Fitting a minibinder to a cyclic nucleotide-binding domain

An oily, aromatic protein surface with charges scattered around it poses an awkward chemical problem. A binder has to cover the nonpolar side chains without leaving polar groups stranded, cut off from water and lacking a partner. Here the surface belongs to a cyclic nucleotide-binding domain-containing protein from Chryseobacterium, and the binder has 63 residues arranged in three helices. Every structure and binding change below is computed, and none is measured.

Target: METLIKSILQHVPLSPEEIAACKSFWTEKILEKGDFLLRNGEVCRYDSYIISGVVKAFCINEENGNEEILFLAIDHWWATDIASFSKQKPSIYNIQAVEKTKLLQISHQSFQKMLREKLIWFNRIYFFS

Starting binder: MTLIEIFEKIYKKAKKEVKEGKKELKKYSNKDEMIKVVKTSKSLIAYQKNIDKLHFIFLILFQ

The two are predicted to dock like this:
């Protein structure tokens, strides 16, 4: 949880009260080795942050049937097809646990509720060079 | 700079960084070596930082 909040604070300033409220929206998820977090063609319904473990993001190369690895995500990475999550449209990626993985997740519905009812933090976003 | 202009700049950098990082990953065939590359490659570390920025920008743009 602390590493997730630290990651958010690098991009969004939050008050102590907003931090406490933000924490309440995230739930733990455990993936066993080989479990799929997201399959190609599914809508990405969760924004997922890795506490520990490894996932691979890949598509299938139609020419040879091989997995084409787009990236590996490790501790403190986001394991989300963010375009699919944000737009609620089918994903073009598979995301699969390479080993036992512990995640923190927020559903798209809960994320929208958090923004609408508890936090208006997107108008405060800033970026470091 | 507008938020869209910032997004496009970061997206372009991230595409370059992941392309270079994939070349490094293709040199290795086992999981442990690949994980070590992800933790130590300057290109993949830079990619992760830019993906974090794009993550939050995406959350704003598609409300």
């Amino acid at each position: 949880m602390e590493t997730l909040i630290k990651s958010i604070l690098q991009h969004v300033p939050l008050s102590p009260e907003e931090i406490a409220a933000c924490k309440s929206f995230w739930t733990e998820k455990i993936l066993e080795k080989g479990d799929f977090l997201l399959r190609n063609g599914e809508v990405c319904r969760y924004d997922s942050y890795i506490i520990s473990g490894v996932v691979k993001a890949f598509c299938i190369n139609e020419e040879n049937g091989n997995e084409e690895i787009l990236f590996l995500a490790i501790d403190h990475w986001w394991a989300t097809d963010i375009a699919s999550f944000s737009k609620q449209k089918p994903s073009i990626y598979n995301i699969q646990a390479v080993e036992k993985t512990k995640l923190l997740q927020i559903s798209h519905q809960s994320f929208q509720k958090m923004l609408r009812e508890k936090l208006i933090w997107f108008n405060r976003i800033y970026f470091f060079s | 700079m507008t938020l869209i202009e910032i997004f496009e700049k970061i997206y372009k950098k991230a595409k370059k960084e992941v392309k270079e990082g994939k070349k490094e990953l293709k040199k290795y065939s086992n999981k442990d070596e690949m994980i070590k590359v992800v933790k130590t490659s300057k290109s993949l570390i830079a990619y992760q930082k830019n993906i974090d920025k794009l993550h939050f920008i995406f959350l704003i743009l598609f409300q």

At the outset, the binder's second helix lies against target Val54, Leu72, Ile74 and Trp77, while its third runs from target Phe71 and Trp78 to a helical region around Phe111. Each step mutates the current lead, the best design so far, and is judged against it.

Step 1. True or false: changing lysine 39 to leucine and histidine 55 to asparagine makes the binder hold less tightly?

Prediction: True, and no reliable pose emerges. In the lead, binder Lys39 on helix 2 rests on target Ile74, while His55 on helix 3 hydrogen-bonds to target Asp47 and lies against Trp78 and Ile82. Asparagine can hydrogen-bond but lacks a ring for packing, a possible cost that this pair cannot isolate.

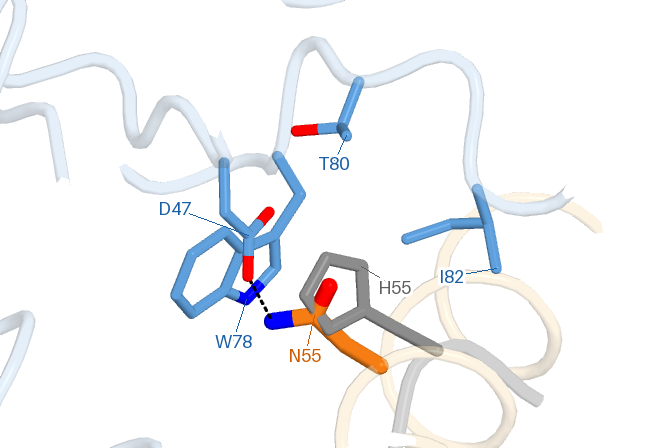
Histidine 55 to asparagine near target Asp47, Trp78 and Ile82, with the old side chain gray, the new one orange and target residues blue. Dashes in these pictures mark polar contacts in a single prediction; some don't hold up in repeat predictions, and the text doesn't count them.

Step 2. What do phenylalanine 56 to histidine and phenylalanine 62 to tyrosine do to binding?

Prediction: Decline. Both sit on helix 3, where Phe56 touches target Ile8, His11, Trp78 and Trp121, and Phe62 meets Ser86 and Lys87. The variant cannot be placed with confidence. A more polar ring may suit the largely oily surroundings of position 56 poorly, though either mutation could be responsible.

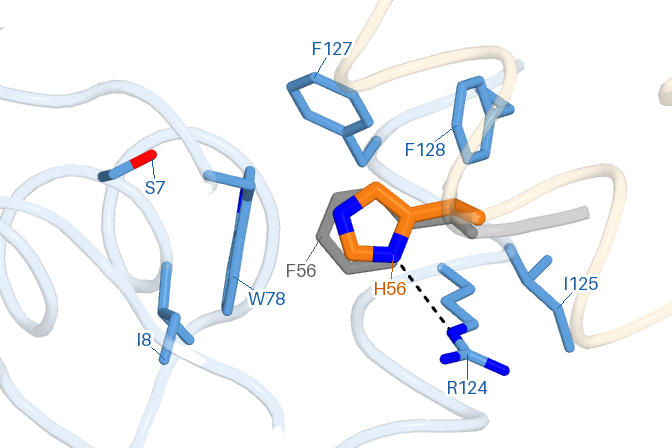
Phenylalanine 56 to histidine near target Ile8, Trp78 and Phe127.

Step 3. How does phenylalanine 62 to methionine change engagement with the target?

Prediction: It weakens engagement, leaving the pose uncertain. Methionine stays nonpolar but replaces the flat ring against target Ser86 and Lys87 with a flexible chain. Shape may therefore matter here as well as oiliness.

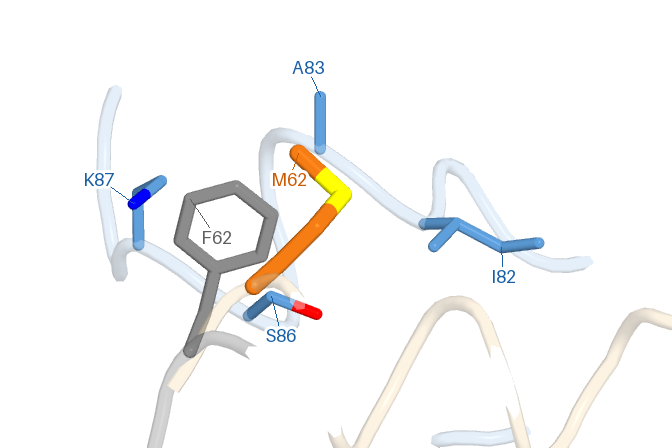
Phenylalanine 62 to methionine near target Ile82, Ser86 and Lys87.

Step 4. If only tighter binders make the cut, does tyrosine 47 to histidine with histidine 55 to tyrosine qualify?

Prediction: It doesn't; binding goes down, with no dependable pose. Binder Tyr47 on helix 3 lies against target Phe71 and Trp77, where histidine would offer less nonpolar surface. At 55, tyrosine may be too long to keep the bond to target Asp47. Their separate effects are unknown.

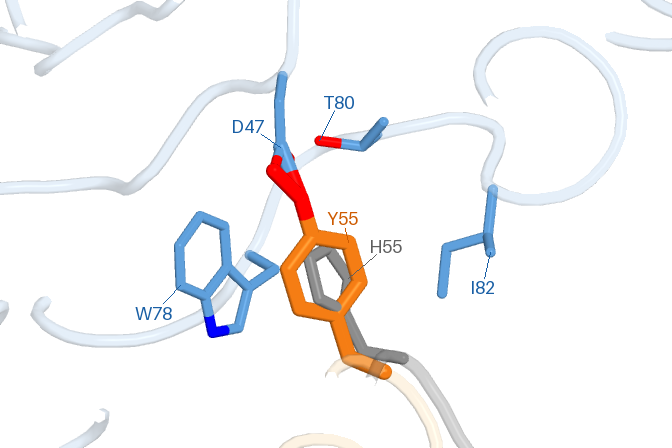
Histidine 55 to tyrosine near target Asp47, Trp78 and Ile82.

Step 5. True or false: valine 18 to arginine with lysine 39 to leucine loosens binding?

Prediction: False; binding is roughly equal, so the starting design remains the lead. On helix 1, Val18 only grazes target Leu70, whereas arginine reaches both Leu70 and Phe71. Leu39 keeps the contact with target Ile74. The pose shifts, with helix 1 gaining contacts and helix 3 losing some, which may cancel out. Since Leu39 is tolerated here, Asn55 becomes the likelier cause in step 1.

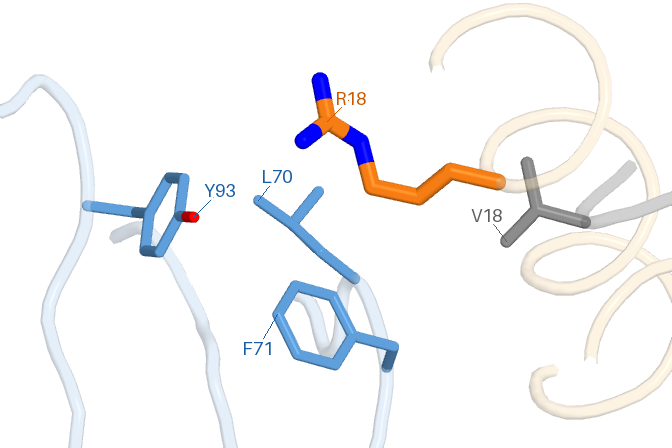
Valine 18 to arginine near target Leu70, Phe71 and Tyr93.

Step 6. What verdict describes binding after lysine 31 to phenylalanine and lysine 53 to histidine?

Prediction: Decline. Binder Lys31 on helix 2 touches target Val98 and forms a salt bridge with Glu99, while Lys53 on helix 3 leans on target Phe127. Phenylalanine cannot pair with a charge, but without a trustworthy pose the loss cannot be traced to either site.

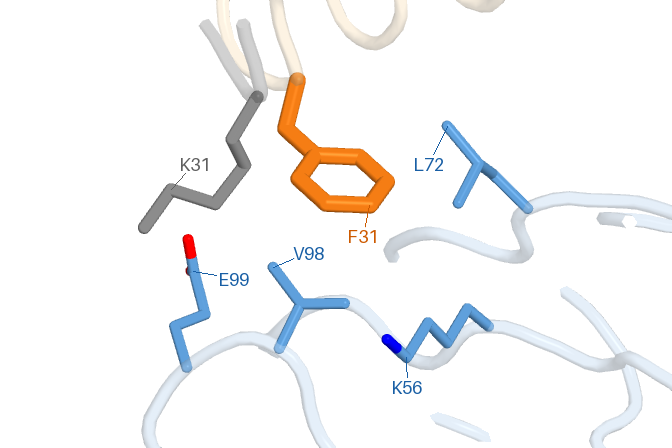
Lysine 31 to phenylalanine near target Leu72, Val98 and Glu99.

Step 7. What happens to engagement with leucine 3 to phenylalanine and lysine 53 to tyrosine?

Prediction: It weakens, and the pose is again unresolved. Binder Leu3 on helix 1 has no lasting target contact, and Tyr53 replaces the lysine beside target Phe127. Two neighbouring rings might seem a natural match, and the contacts do not explain the result.

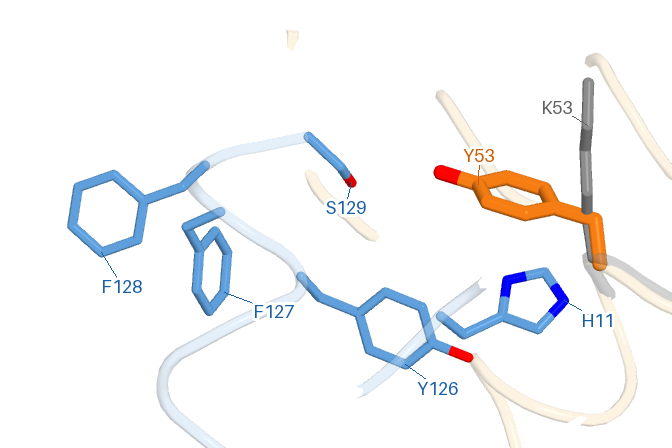
Lysine 53 to tyrosine near target His11, Tyr126 and Phe127.

Step 8. With room only for improvements, would valine 18 to methionine, lysine 22 to arginine and leucine 59 to alanine earn a place?

Prediction: They would; binding goes up, and this becomes the current lead. The pose shifts. On helix 1, Met18 covers target Leu70 and Phe71, while Arg22 keeps lysine's Leu70 contact and adds a salt bridge to Glu68. On helix 3, Leu59 lay against target Ile82, Phe85 and Phe111; alanine instead meets Phe111, Leu115 and Trp121.

Binder Tyr11 now reaches target Ile82 and Ala83, which binder Phe58 vacates, and binder Glu8 pairs with target Lys87. The smaller residue at 59 may let the helices resettle, but the three mutations share the credit.

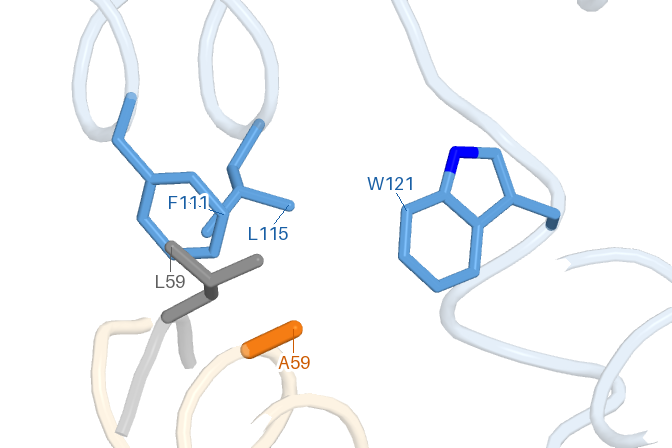
Leucine 59 to alanine near target Phe111, Leu115 and Trp121, with the old binder laid onto the new pose.

Step 9. True or false: valine 38 to threonine reduces binding?

Prediction: False; it binds more tightly and takes over as lead. On helix 2, valine touches target Leu72, Ile74 and Trp77, and threonine keeps only Ile74 and Trp77. It has much the same branched shape, with a hydroxyl replacing a methyl. No new hydrogen bond to the target appears, so the contacts leave this gain unexplained.

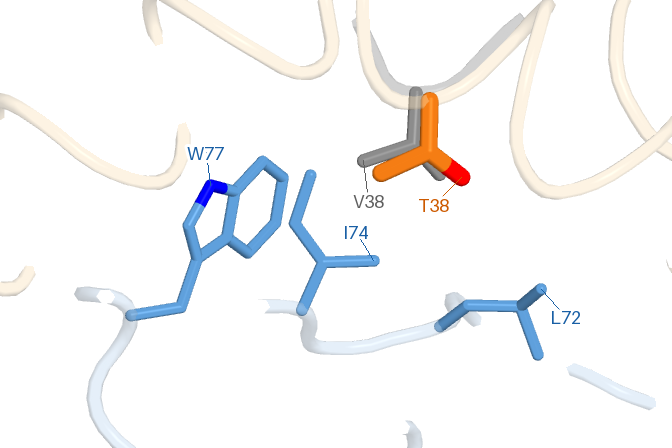
Valine 38 to threonine near target Leu72, Ile74 and Trp77.

Step 10. What effect does lysine 53 to leucine have on binding?

Prediction: None, or close to it, and the lead stands. In the current pose, binder Lys53 merely brushes target His11, and leucine finds no consistent partner. A nonpolar side chain presumably offers little where it has nothing to cover.

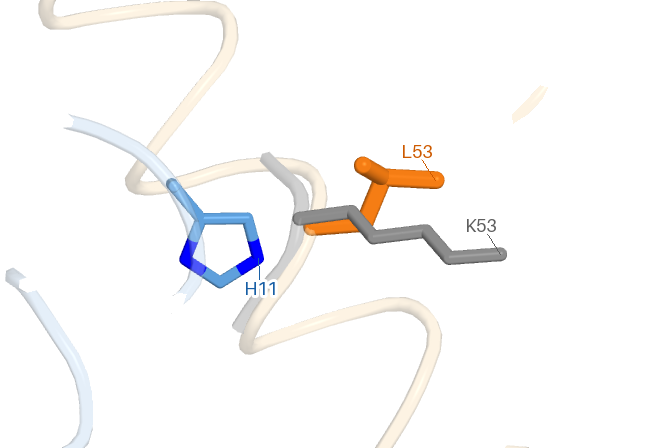
Lysine 53 to leucine near target His11.

Step 11. How do methionine 18 to valine and methionine 34 to glutamate alter engagement?

Prediction: They weaken it greatly, and no convincing pose remains. Valine shortens the side chain covering target Leu70 and Phe71. Glutamate brings a charge to helix 2 where Met34 nestles against target Ile69 and Leu72. Lost packing and the cost of burying a charge are both plausible causes.

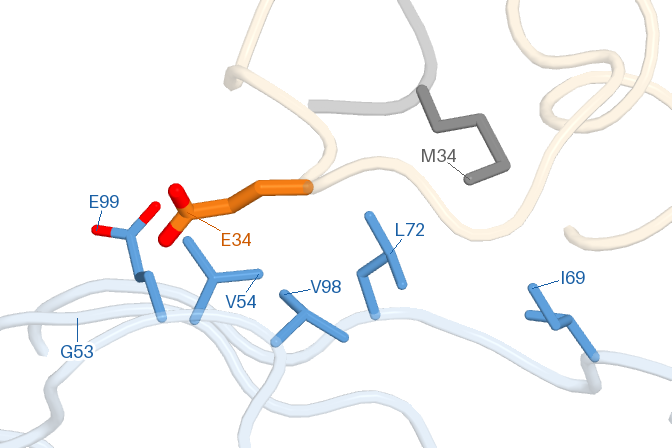
Methionine 34 to glutamate near target Ile69, Leu72 and Glu99, with the variant laid onto the earlier design's pose.

Step 12. If a mutation must improve binding to be kept, does phenylalanine 62 to tyrosine pass?

Prediction: It doesn't; binding is about flat. Binder Phe62 now sits against target His108, Gln112 and Leu115. Tyrosine exchanges these for contact with Ser86, including a hydrogen bond to its backbone, apparently an even trade. Step 2 involved a different lead, so this does not settle which mutation hurt there.

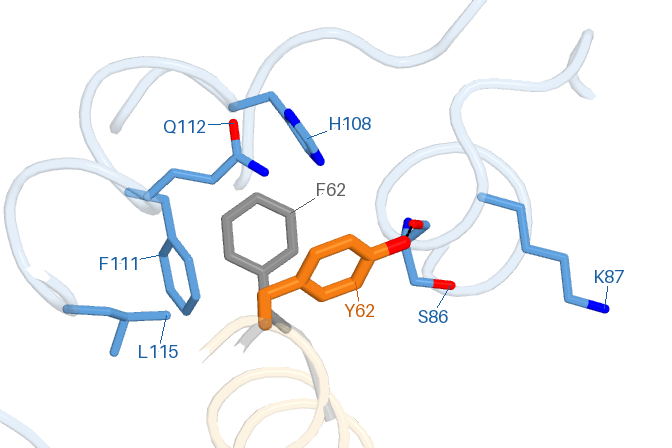
Phenylalanine 62 to tyrosine near target Ser86, His108, Gln112 and Leu115.

Step 13. True or false: tyrosine 47 to phenylalanine with glutamine 48 to lysine weakens the binder's hold?

Prediction: False; it binds more tightly, and both mutations carry forward. Tyr47 touches only target Phe71 in the lead, while phenylalanine also reaches Trp77, perhaps fitting better without the hydroxyl. Next along helix 3, Lys48 keeps glutamine's contact with Trp77 and adds a hydrogen bond to the target His76 backbone. Either could help. Elsewhere, binder Phe7 gains target Ile82, while binder Ile51 leaves Trp78 and Asp52 loses its bonds to target Ser7 and His11.

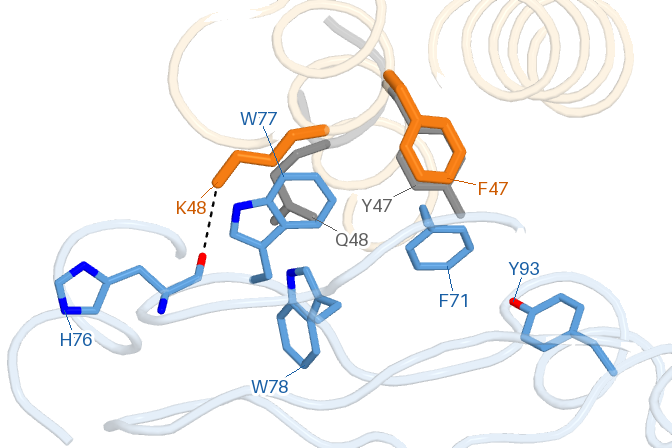
Tyrosine 47 to phenylalanine and glutamine 48 to lysine near target Phe71, His76 and Trp77.

Step 14. What verdict sums up binding after arginine 22 to leucine?

Prediction: Decline, so arginine stays. In the lead, binder Arg22 pairs with target Glu68, hydrogen-bonds to the Ile69 backbone and rests on Leu70. Leucine keeps only the Leu70 contact, suggesting that this stretch of target strand rewards a polar partner.

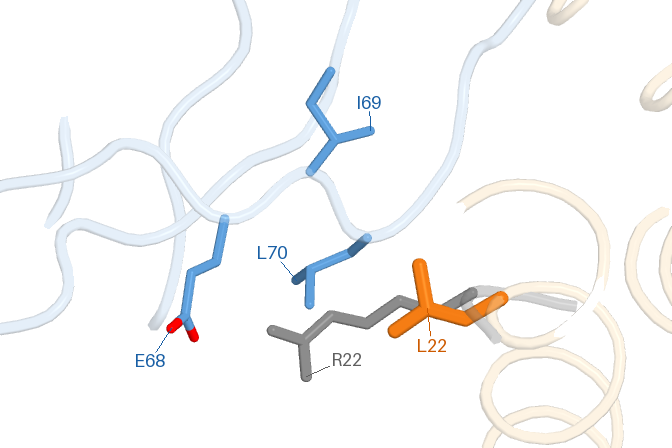
Arginine 22 to leucine near target Glu68, Ile69 and Leu70.

Step 15. How does engagement respond to arginine 22 to serine with lysine 31 to isoleucine?

Prediction: It strengthens, giving a new lead. Unlike leucine, serine preserves the bond to the target Ile69 backbone as well as the Leu70 contact, and binder Lys26 takes over the salt bridge with Glu68. Ile31 gives up lysine's pairing with target Glu99 but touches Leu72 as well as Val98. Binder Leu25 also gains target Ile69 as Met34 loses it. Neither mutation is tested alone, but position 22 evidently need not carry a charge.

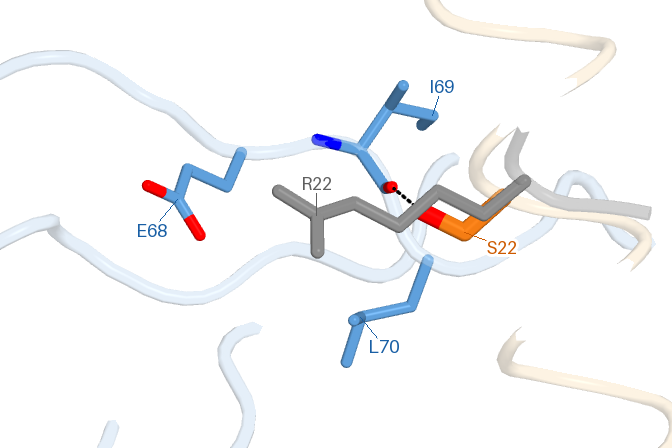
Arginine 22 to serine near target Glu68, Ile69 and Leu70.

Step 16. On a budget that covers only gains in binding, does phenylalanine 56 to valine with glutamine 63 to serine qualify?

Prediction: It doesn't; binding stays about level, and neither is kept. Binder Phe56 now contacts only target His11, as does valine. Gln63, at the binder's tip, skims target Leu119, Ile120 and Phe122, while serine makes no stable contact. Both positions seem peripheral in this pose. Binder Ile31 also slips off target Leu72.

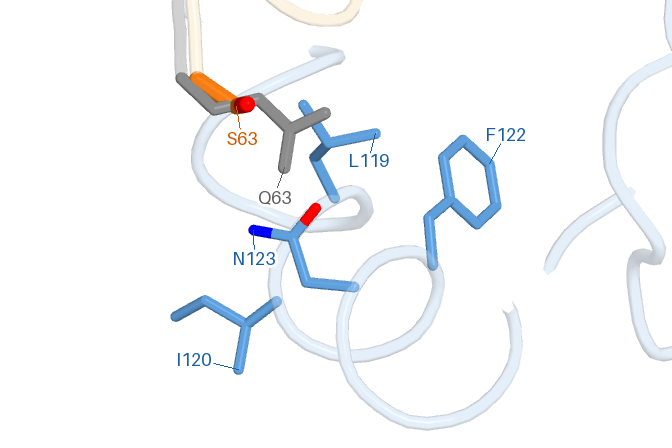
Glutamine 63 to serine near target Leu119, Ile120 and Phe122.

Step 17. True or false: phenylalanine 58 to leucine with glutamine 63 to serine makes binding less tight?

Prediction: False; it binds more tightly and becomes the lead. On helix 3, Leu58 touches the same target residues as phenylalanine: Phe85, Ser86 and Phe111. Ser63 trades glutamine's glancing contacts for one with target Leu115. Step 16 hints that leucine matters more, perhaps through a more comfortable fit, but it is not isolated and the contacts offer no clear reason.

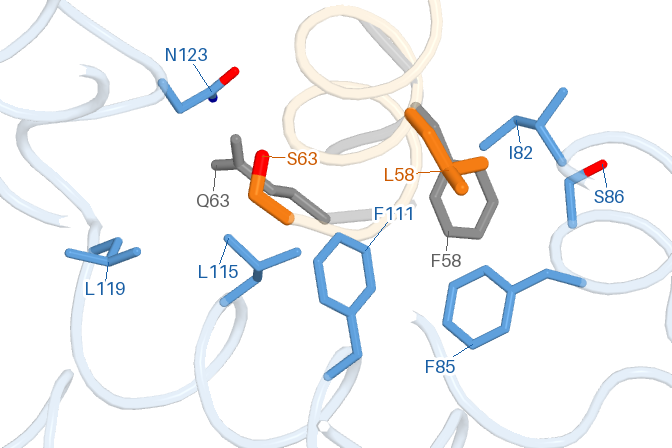
Phenylalanine 58 to leucine and glutamine 63 to serine near target Phe85, Ser86, Phe111 and Leu115.

The step 17 design is the best overall. It is predicted to bind far better than the start, with a confidently modelled interface, and carries Met18, Ser22, Ile31, Thr38, Phe47, Lys48, Leu58, Ala59 and Ser63.

Final binder: MTLIEIFEKIYKKAKKEMKEGSKELKKYSNIDEMIKVTKTSKSLIAFKKNIDKLHFILAILFS

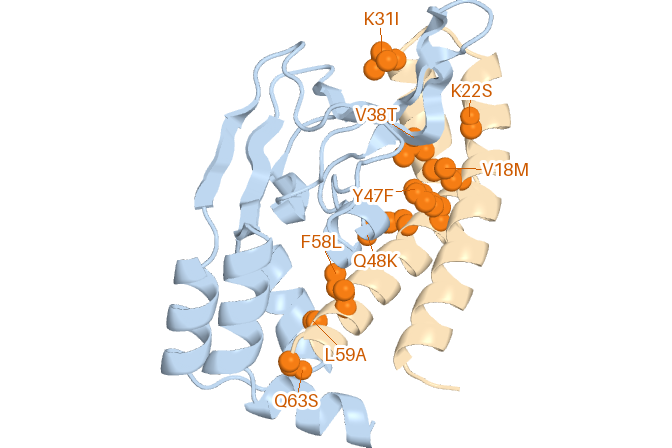
The whole final complex, with the target pale blue, the binder pale orange and side chains that differ from the start as orange spheres.

For this target, the predictions favor mostly nonpolar cover from all three helices. Binder Met18, Leu25, Met34 and Phe47 lie over target Ile69 to Leu72, with Ile31 on Val98, Ile35 on Val54 and the small, branched Thr38 against Ile74 and Trp77. Binder Phe7, Tyr11 and Leu54 surround target Ile82. Around target Phe111 and Leu115, the favored combination is leucine at 58, a small residue at 59 and an aromatic ring at 62.

Polar groups are favored where they have partners: binder Ser22 and Lys48 with the target backbone at Ile69 and His76, binder His55 with target Asp47, and binder Glu8 and Lys26 with target Lys87 and Glu68. The clearest mutations to avoid are leucine at 22 and, at least in the starting pose, methionine at 62. Paired mutations also caution against replacing His55, or shortening 18 while putting a charge at 34. Extra oiliness at 53, where leucine finds nothing to touch, brings no predicted benefit.